# Side-chain replacements in a minibinder against Mu-like prophage protein gp16

The target was Mu-like prophage protein gp16 from Pseudomonadota.

Target sequence: MRLTKEKAIQLIHIAKQQLCMDELSYRMLLNELTGKNSTKQMTIIQLIKVLEAMENKGFKKTTKRHHSPTTENAKVNSLIAHKIRAIWIDMHKQGLVRDGSENALNAFVRGVVNPIYAKRGMNIQVLNVGALRDDMASLVLERLKKWQARGGL

Starting binder sequence: SRYLERMLREVERMSGRLWNEVEAIARSGSLSDEEQTRAMELISGMRKLFIRQAELEERIKEAQ

The two are predicted to dock like this:
Amino acid sequence: MRLTKEKAIQLIHIAKQQLCMDELSYRMLLNELTGKNSTKQMTIIQLIKVLEAMENKGFKKTTKRHHSPTTENAKVNSLIAHKIRAIWIDMHKQGLVRDGSENALNAFVRGVVNPIYAKRGMNIQVLNVGALRDDMASLVLERLKKWQARGGL
Amino acid sequence: SRYLERMLREVERMSGRLWNEVEAIARSGSLSDEEQTRAMELISGMRKLFIRQAELEERIKEAQ
């Protein structure tokens, strides 16, 4: 696919959506960087400059890290996922869950968190335990602990 | 040159793959913090490919 000015504008709109930027903050960013309030009249160089600035805001929002934020997020999610997997394996050893596989765990996780997101009106679908946010990861852990404590009931 | 044109086609191929991921994330709406981080990384990758594409196009034009 050839990258065009139109694709760059689309990327900026997706970035605005993912960063949850309010309209005023967005228009101020455009004006500070380019002197323009809209992407329609920007050059490709100006559009790239806006994308770079929005990218930097994305890194600040997710972490205070100075290197790859994906590496740091993957480590945090990996640790939470390991705790959840450990409990799942223990429950399988206890006979509380019939299927101790990762696929079965991911199905349980989807069944717990995705209805909550739907009830809150959020268009989020978690596919696997590694994709859990801190609040949902804590919820899954507590539900597993409660299930394990009820053992055999 | 043929080498520069091959490099540009590779950049365009990578851009297509990343765009498919970005578009899928945009269709799904609001995401987990991990998924938002992935989306911003894809957008960062797209920006870098945009710059590389522009550089290659300029070098090809200069070689003509």

All structures and outcomes described here were predicted by computation and assessed at the binding interface, not measured.

## The binder's helices and connecting loop

The first step changed binder valine 22 to phenylalanine, isoleucine 25 to lysine and leucine 31 to phenylalanine, and was predicted to destabilize the complex. On helix 1, Phe22 reached target Leu11 as well as Ile14, while Lys25 found no stable partner. Phe31, in the loop, lay against target Gln18. However, the binder shifted, separating its Ala26 and Ile43 from target Ile14 and its Met40 from target Leu19. The added bulk may have displaced existing packing, and the starting sequence remained the working design.

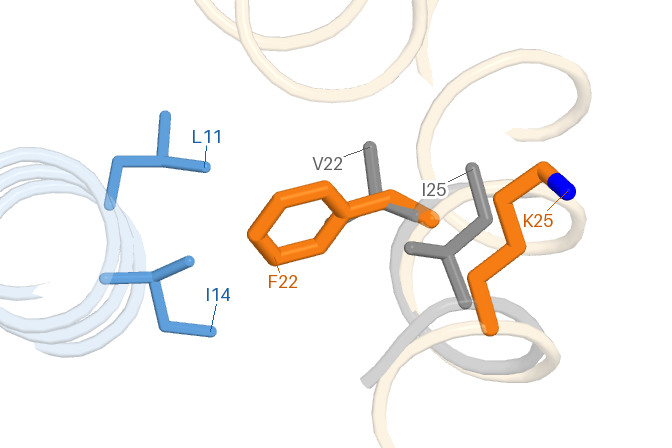
Valine 22 to phenylalanine and isoleucine 25 to lysine near target Leu11 and Ile14, with old side chains gray, new ones orange and target residues blue. Only one of the repeated predictions is pictured each time, with dashes for its possible hydrogen bonds; the text counts only contacts that most of the models share.

Changing glutamate 12 to aspartate, glutamate 34 to aspartate and leucine 49 to valine also lowered predicted stability. Binder Asp12 kept the backbone hydrogen bond to target Met1 and added a salt bridge to Arg2, and binder Val49 settled against target Leu3. On helix 2, though, Asp34 lay near target Asp134. Repulsion between these like charges may have outweighed the gains, although that replacement was not tested alone.

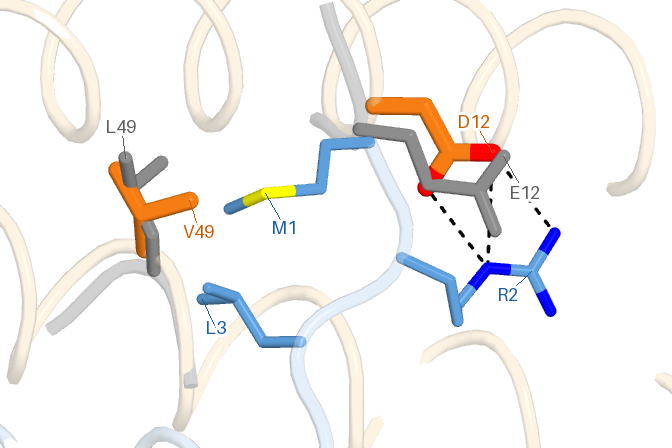
Glutamate 12 to aspartate and leucine 49 to valine, with target Met1, Arg2 and Leu3.

Alanine 26 to leucine, leucine 31 to methionine and glutamate 34 to alanine together left predicted stability about the same. Binder Leu26 met target Ile14 as alanine had, Met31 only grazed target Gln17 and Cys20, and position 34 still had no lasting contact. The larger side chain at 26 thus gained no new partner, and the set was not kept.

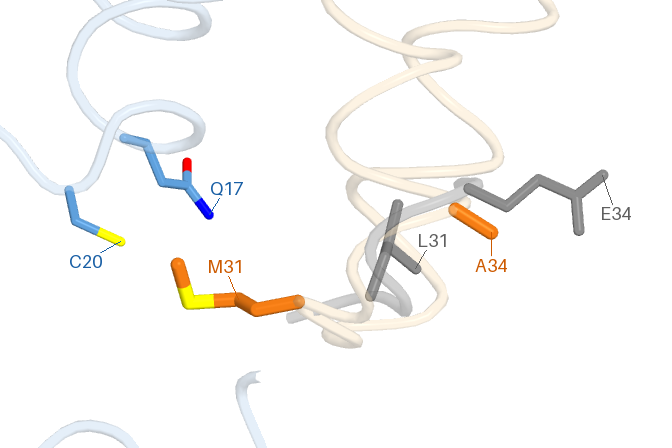
Leucine 31 to methionine and glutamate 34 to alanine, with target Gln17 and Cys20.

## The contact face of helix 2

The single replacement of alanine 39 to tyrosine was predicted to destabilize the complex. Alanine had rested against target Gln18, whereas tyrosine also reached target Ile14 and Ala15 and hydrogen-bonded to the backbone of Leu11. The binder moved, losing its Gln36 hydrogen bond to target Gln18 and the packing of its Val22 and Met40 against target Ile14 and Leu19, respectively. A small residue here probably lets the neighboring side chains seat properly.

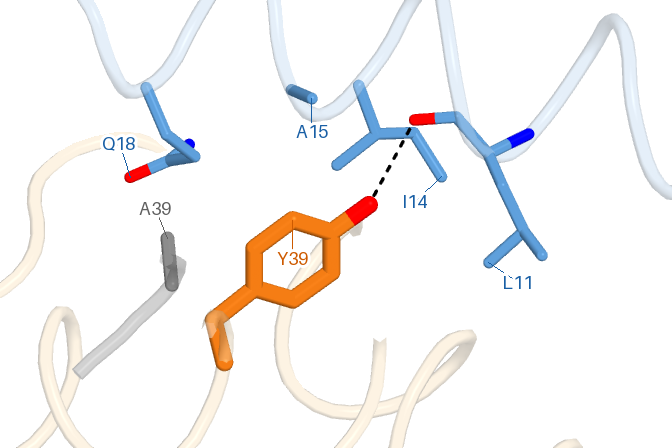
Alanine 39 to tyrosine among target Leu11, Ile14, Ala15 and Gln18.

Glutamine 36 to aspartate made little predicted difference and was not retained. Hydrogen bonds to target Lys61 and the Gln18 backbone gave way to a salt bridge with target Arg65, which also paired with binder Asp33. One set of polar interactions appeared to compensate for the other.

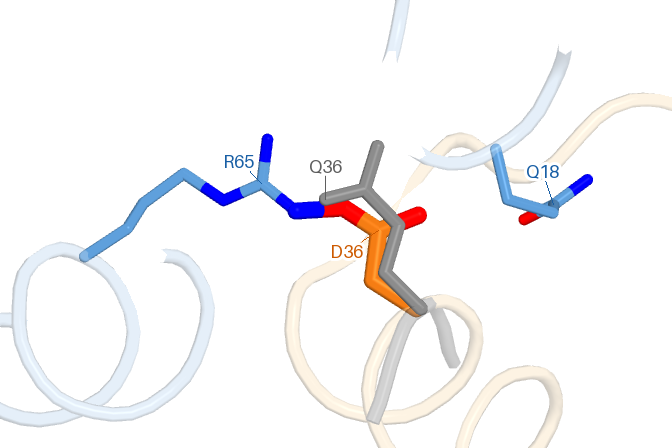
Glutamine 36 to aspartate, with target Gln18 and Arg65.

The next step combined valine 22 to glutamate, serine 28 to leucine and arginine 47 to tyrosine, and was predicted to destabilize the complex severely. The variant could not be placed reliably on the target. Previously, binder Arg47 had stretched across target Ile48, Leu51 and Glu52 and formed a salt bridge with Glu55, while binder Val22 had touched target Ile14. Either losing that charge pair or putting a carboxylate beside a nonpolar residue could have contributed.

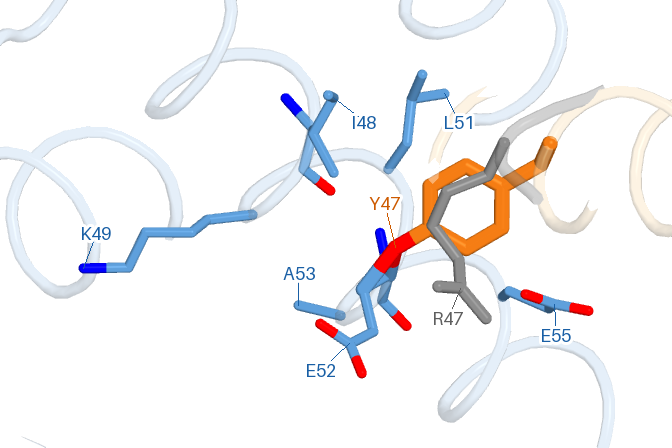
Arginine 47 to tyrosine, with target Ile48, Leu51, Glu52 and Glu55.

With isoleucine 51 to arginine, predicted stability was essentially unchanged. Isoleucine had leaned on target Ile48, whereas arginine only brushed that residue and target Glu52, forming no salt bridge. The original contact therefore seemed to matter little, though the working design kept Ile51.

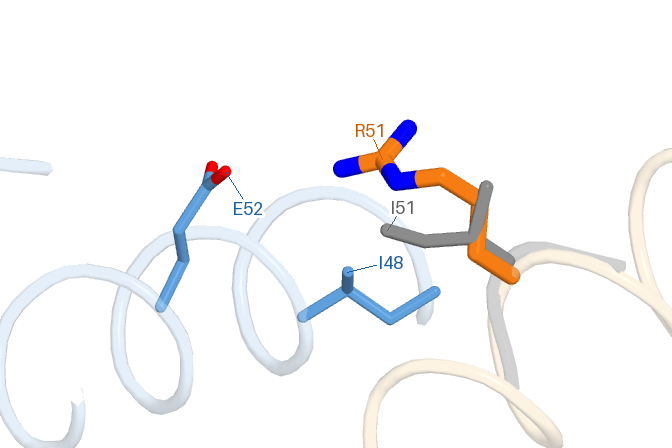
Isoleucine 51 to arginine near target Ile48 and Glu52.

## The target's Leu3 and Leu11 patch and outlying sites

A large destabilization was predicted for tryptophan 19 to isoleucine, phenylalanine 50 to tyrosine and glutamine 53 to methionine. No dependable binding arrangement emerged, so only the former contacts offer clues. Binder Trp19 had covered target Met1, Lys7, Gln10 and Leu11; Phe50 had occupied a largely nonpolar site between target Leu3 and Ile44; and Gln53 had hydrogen-bonded to the target's Leu3 backbone. The step removed a broad ring, added a hydroxyl and took away a hydrogen-bonding amide, any of which might have been costly.

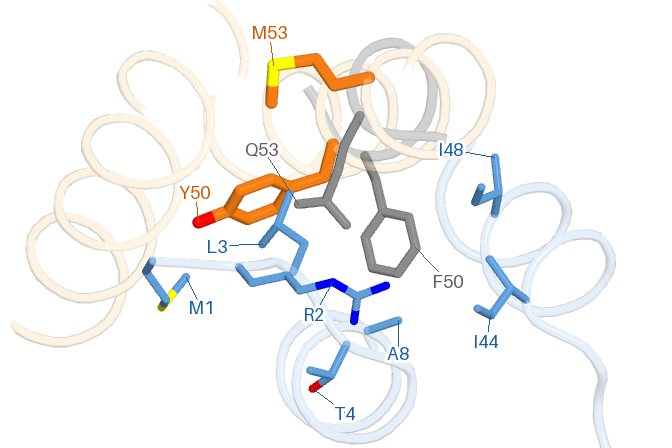
Phenylalanine 50 to tyrosine and glutamine 53 to methionine, with target Leu3, Ala8, Ile44 and Ile48.

Methionine 46 to leucine was predicted to stabilize the complex and entered the working design. Both side chains reached from helix 2 to target Leu3 and Leu11, but the binder repositioned and its Ala26 gained a backbone hydrogen bond to target Gln17. Leucine is branched and less flexible than methionine, so it may fill this hydrophobic space with a smaller loss of freedom.

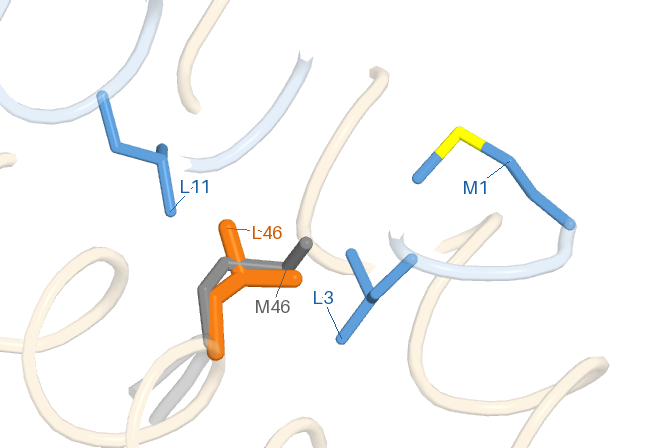
Methionine 46 to leucine, with target Met1, Leu3 and Leu11.

On that background, tryptophan 19 to glutamine, glutamate 35 to glutamine and leucine 49 to tyrosine sharply reduced predicted stability. Binder Gln19 still touched target Met1 and hydrogen-bonded to Gln10, but no longer covered target Lys7 or Leu11. Binder Leu46 also lost target Leu3, while positions 35 and 49 remained marginal. Loss of the indole surface is the likeliest cause, with new hydrogen bonds from binder Ser15 and Glu23 apparently unable to make up for it.

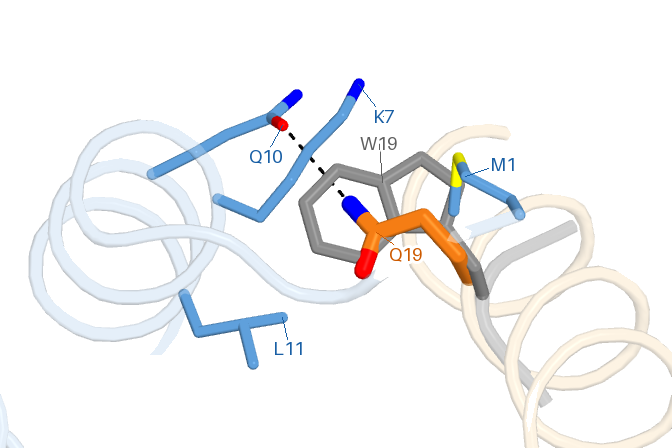
Tryptophan 19 to glutamine, with target Met1, Lys7, Gln10 and Leu11.

Threonine 37 to histidine was predicted to be neutral and was set aside. Either side chain on helix 2 only skimmed target Thr62, consistent with a peripheral position.

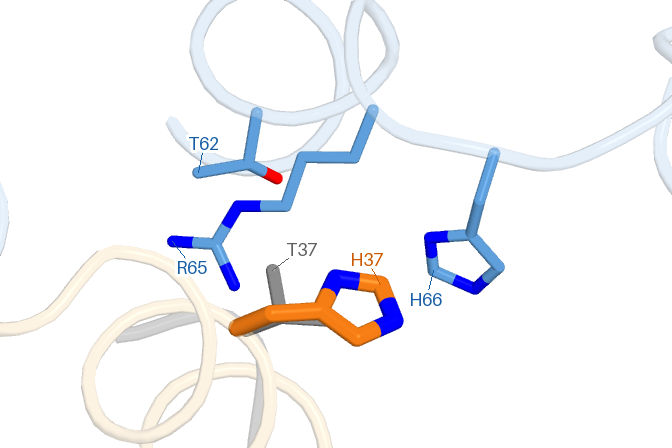
Threonine 37 to histidine near target Thr62, Arg65 and His66.

Changing phenylalanine 50 to leucine stabilized the predicted complex, and the replacement was carried forward alongside Leu46. In the working design, the ring had contacted target Leu3, Thr4, Ala8 and Ile44. As the binder shifted, leucine kept target Leu3 and Ile44, gave up Thr4 and Ala8, and picked up Ile48. The fit among these aliphatic side chains seemed more important than the breadth of contact.

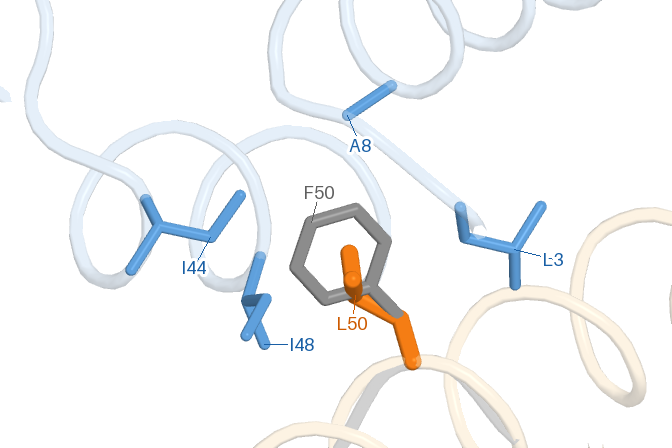
Phenylalanine 50 to leucine among target Leu3, Ala8, Ile44 and Ile48.

Leucine 46 to serine was predicted to destabilize the complex greatly. Serine still met target Leu11 but fell short of Leu3, and binder Met40 came away from target Ala15. A small polar residue probably left the hydrophobic patch underfilled, even though binder Trp19 now reached target Leu3. Leucine thus ranked above methionine here, and far above serine.

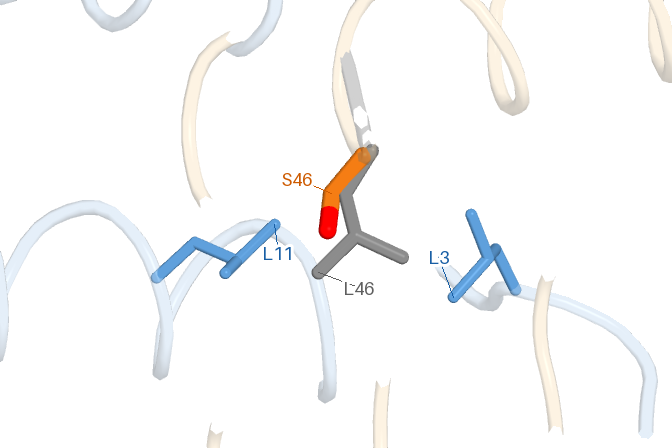
Leucine 46 to serine, with target Leu3 and Leu11.

## The target's Ile44 to Glu55 helix and the interface rim

Serine 44 to alanine had no appreciable effect on predicted stability and was not adopted. Alanine, on helix 2, stayed against target Glu55 but could not hydrogen-bond to it. That bond apparently added little, perhaps because binder Arg47 already paired with the same carboxylate.

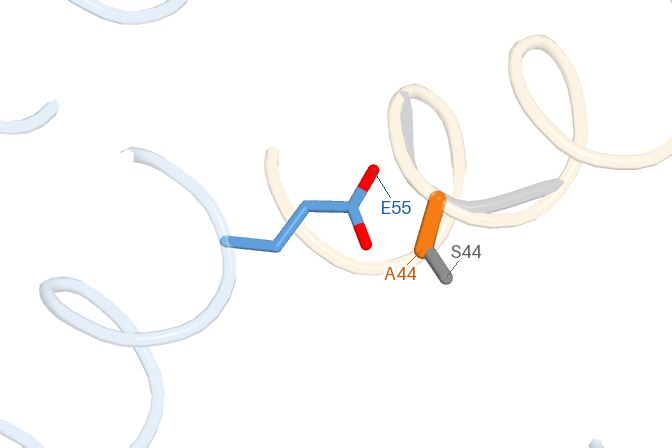
Serine 44 to alanine beside target Glu55.

Tyrosine 3 to arginine neither stabilized nor destabilized the modelled complex to any clear degree. Neither residue, near the start of helix 1, made persistent contact with the target. A new contact between binder Asp33 and target Arg65 brought no evident benefit, and Tyr3 stayed in the working design.

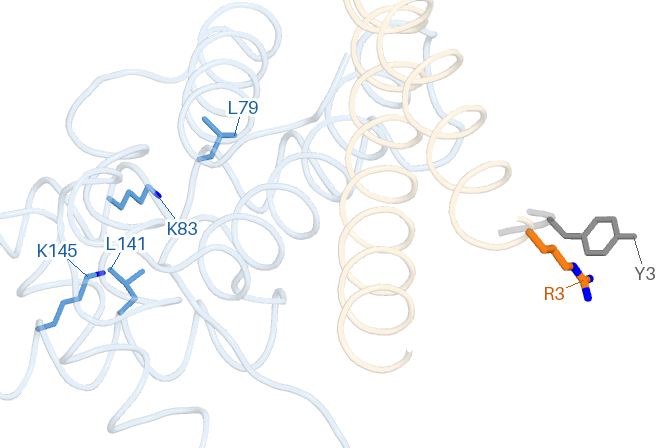
Tyrosine 3 to arginine, with target Leu79, Lys83, Leu141 and Lys145.

Leucine 4 to histidine, arginine 47 to tryptophan and glutamine 53 to serine were together predicted to be strongly destabilizing. Binder position 4 stayed outside the interface. Trp47 touched target Leu51 and Glu52 but lost Ile48 and the Glu55 salt bridge, and the shorter binder Ser53 lost the hydrogen bond to the target's Leu3 backbone. Binder Ser15 and Leu46 also parted from target Leu3. New interactions, including a salt bridge from binder Lys48 to target Glu55, did not compensate. Positions 47 and 53 were both plausible causes, but their effects could not be separated.

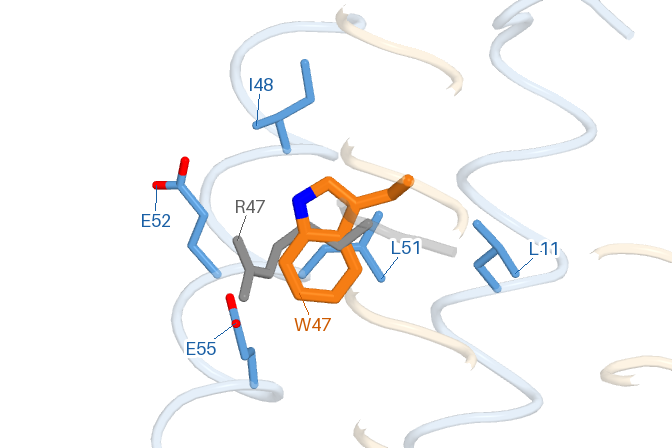
Arginine 47 to tryptophan, with target Ile48, Leu51, Glu52 and Glu55.

Glutamate 23 to methionine, glutamate 35 to alanine and alanine 54 to leucine were predicted to stabilize the complex, and all three joined the working design. Positions 23 and 54 had lacked stable partners. Now Met23 on helix 1 lay against target Ile14, and Leu54 on helix 2 against target Ile44. Binder Ala35, like the glutamate before it, only grazed target Gln18. Wider hydrophobic coverage is a reasonable explanation, although no single replacement can be credited.

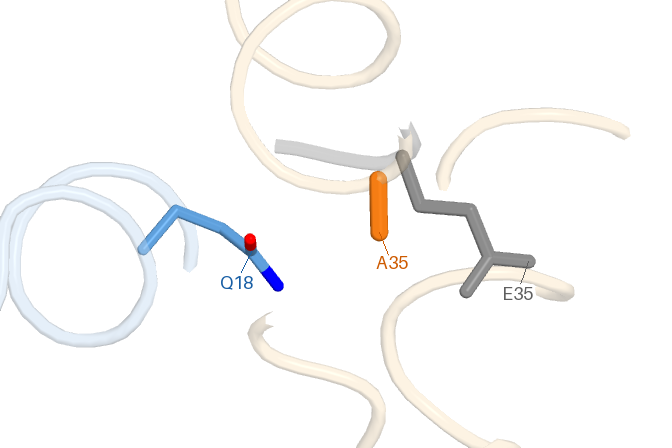
Glutamate 35 to alanine near target Gln18.

Arginine 27 to asparagine left the predicted complex about as stable as before and was not kept. Neither side chain on helix 1 engaged the target steadily, and a backbone hydrogen bond gained between binder Gln36 and target Gln18 made no clear difference.

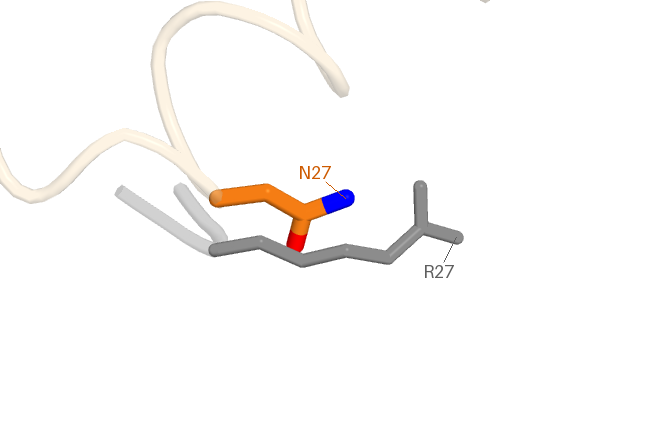
Arginine 27 to asparagine, with no target residue close enough to be drawn.

## The whole interface

The best design overall carried methionine 46 to leucine, phenylalanine 50 to leucine, glutamate 23 to methionine, glutamate 35 to alanine and alanine 54 to leucine. Its interface was modelled with confidence, and its complex was predicted to be far more stable than that of the starting design.

Final binder sequence: SRYLERMLREVERMSGRLWNEVMAIARSGSLSDEAQTRAMELISGLRKLLIRQLELEERIKEAQ

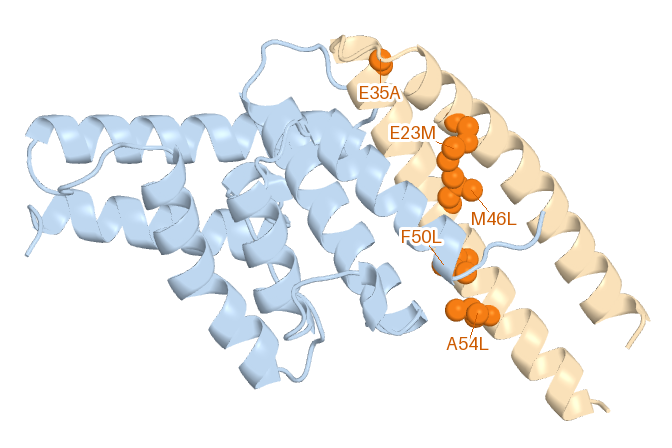
The whole final complex, with the target pale blue, the binder pale orange and side chains that differ from the start as orange spheres.

The predictions favor a binder that covers target Leu3, Leu11, Ile14, Ile44 and Ile48 with well-fitted nonpolar side chains. The clearest evidence, from single replacements, supports leucine at binder positions 46 and 50. Binder Met23 and Leu54 extended this coverage, but were favored only as a group with Ala35.

Combined replacements suggest, less directly, keeping the broad ring of binder Trp19, the long cationic Arg47 opposite target Glu55, and the amide of Gln53 at the target's Leu3 backbone. Binder positions 3, 27, 36, 37, 44 and 51 each tolerated the one replacement tried, without gain.

The predictions disfavor a small polar residue at binder position 46 and a bulky ring at 39. More tentatively, they argue against a large or charged residue at 22 and an aspartate at 34, near target Asp134. Added contacts were no guarantee of higher predicted stability, particularly when they came at the expense of packing elsewhere.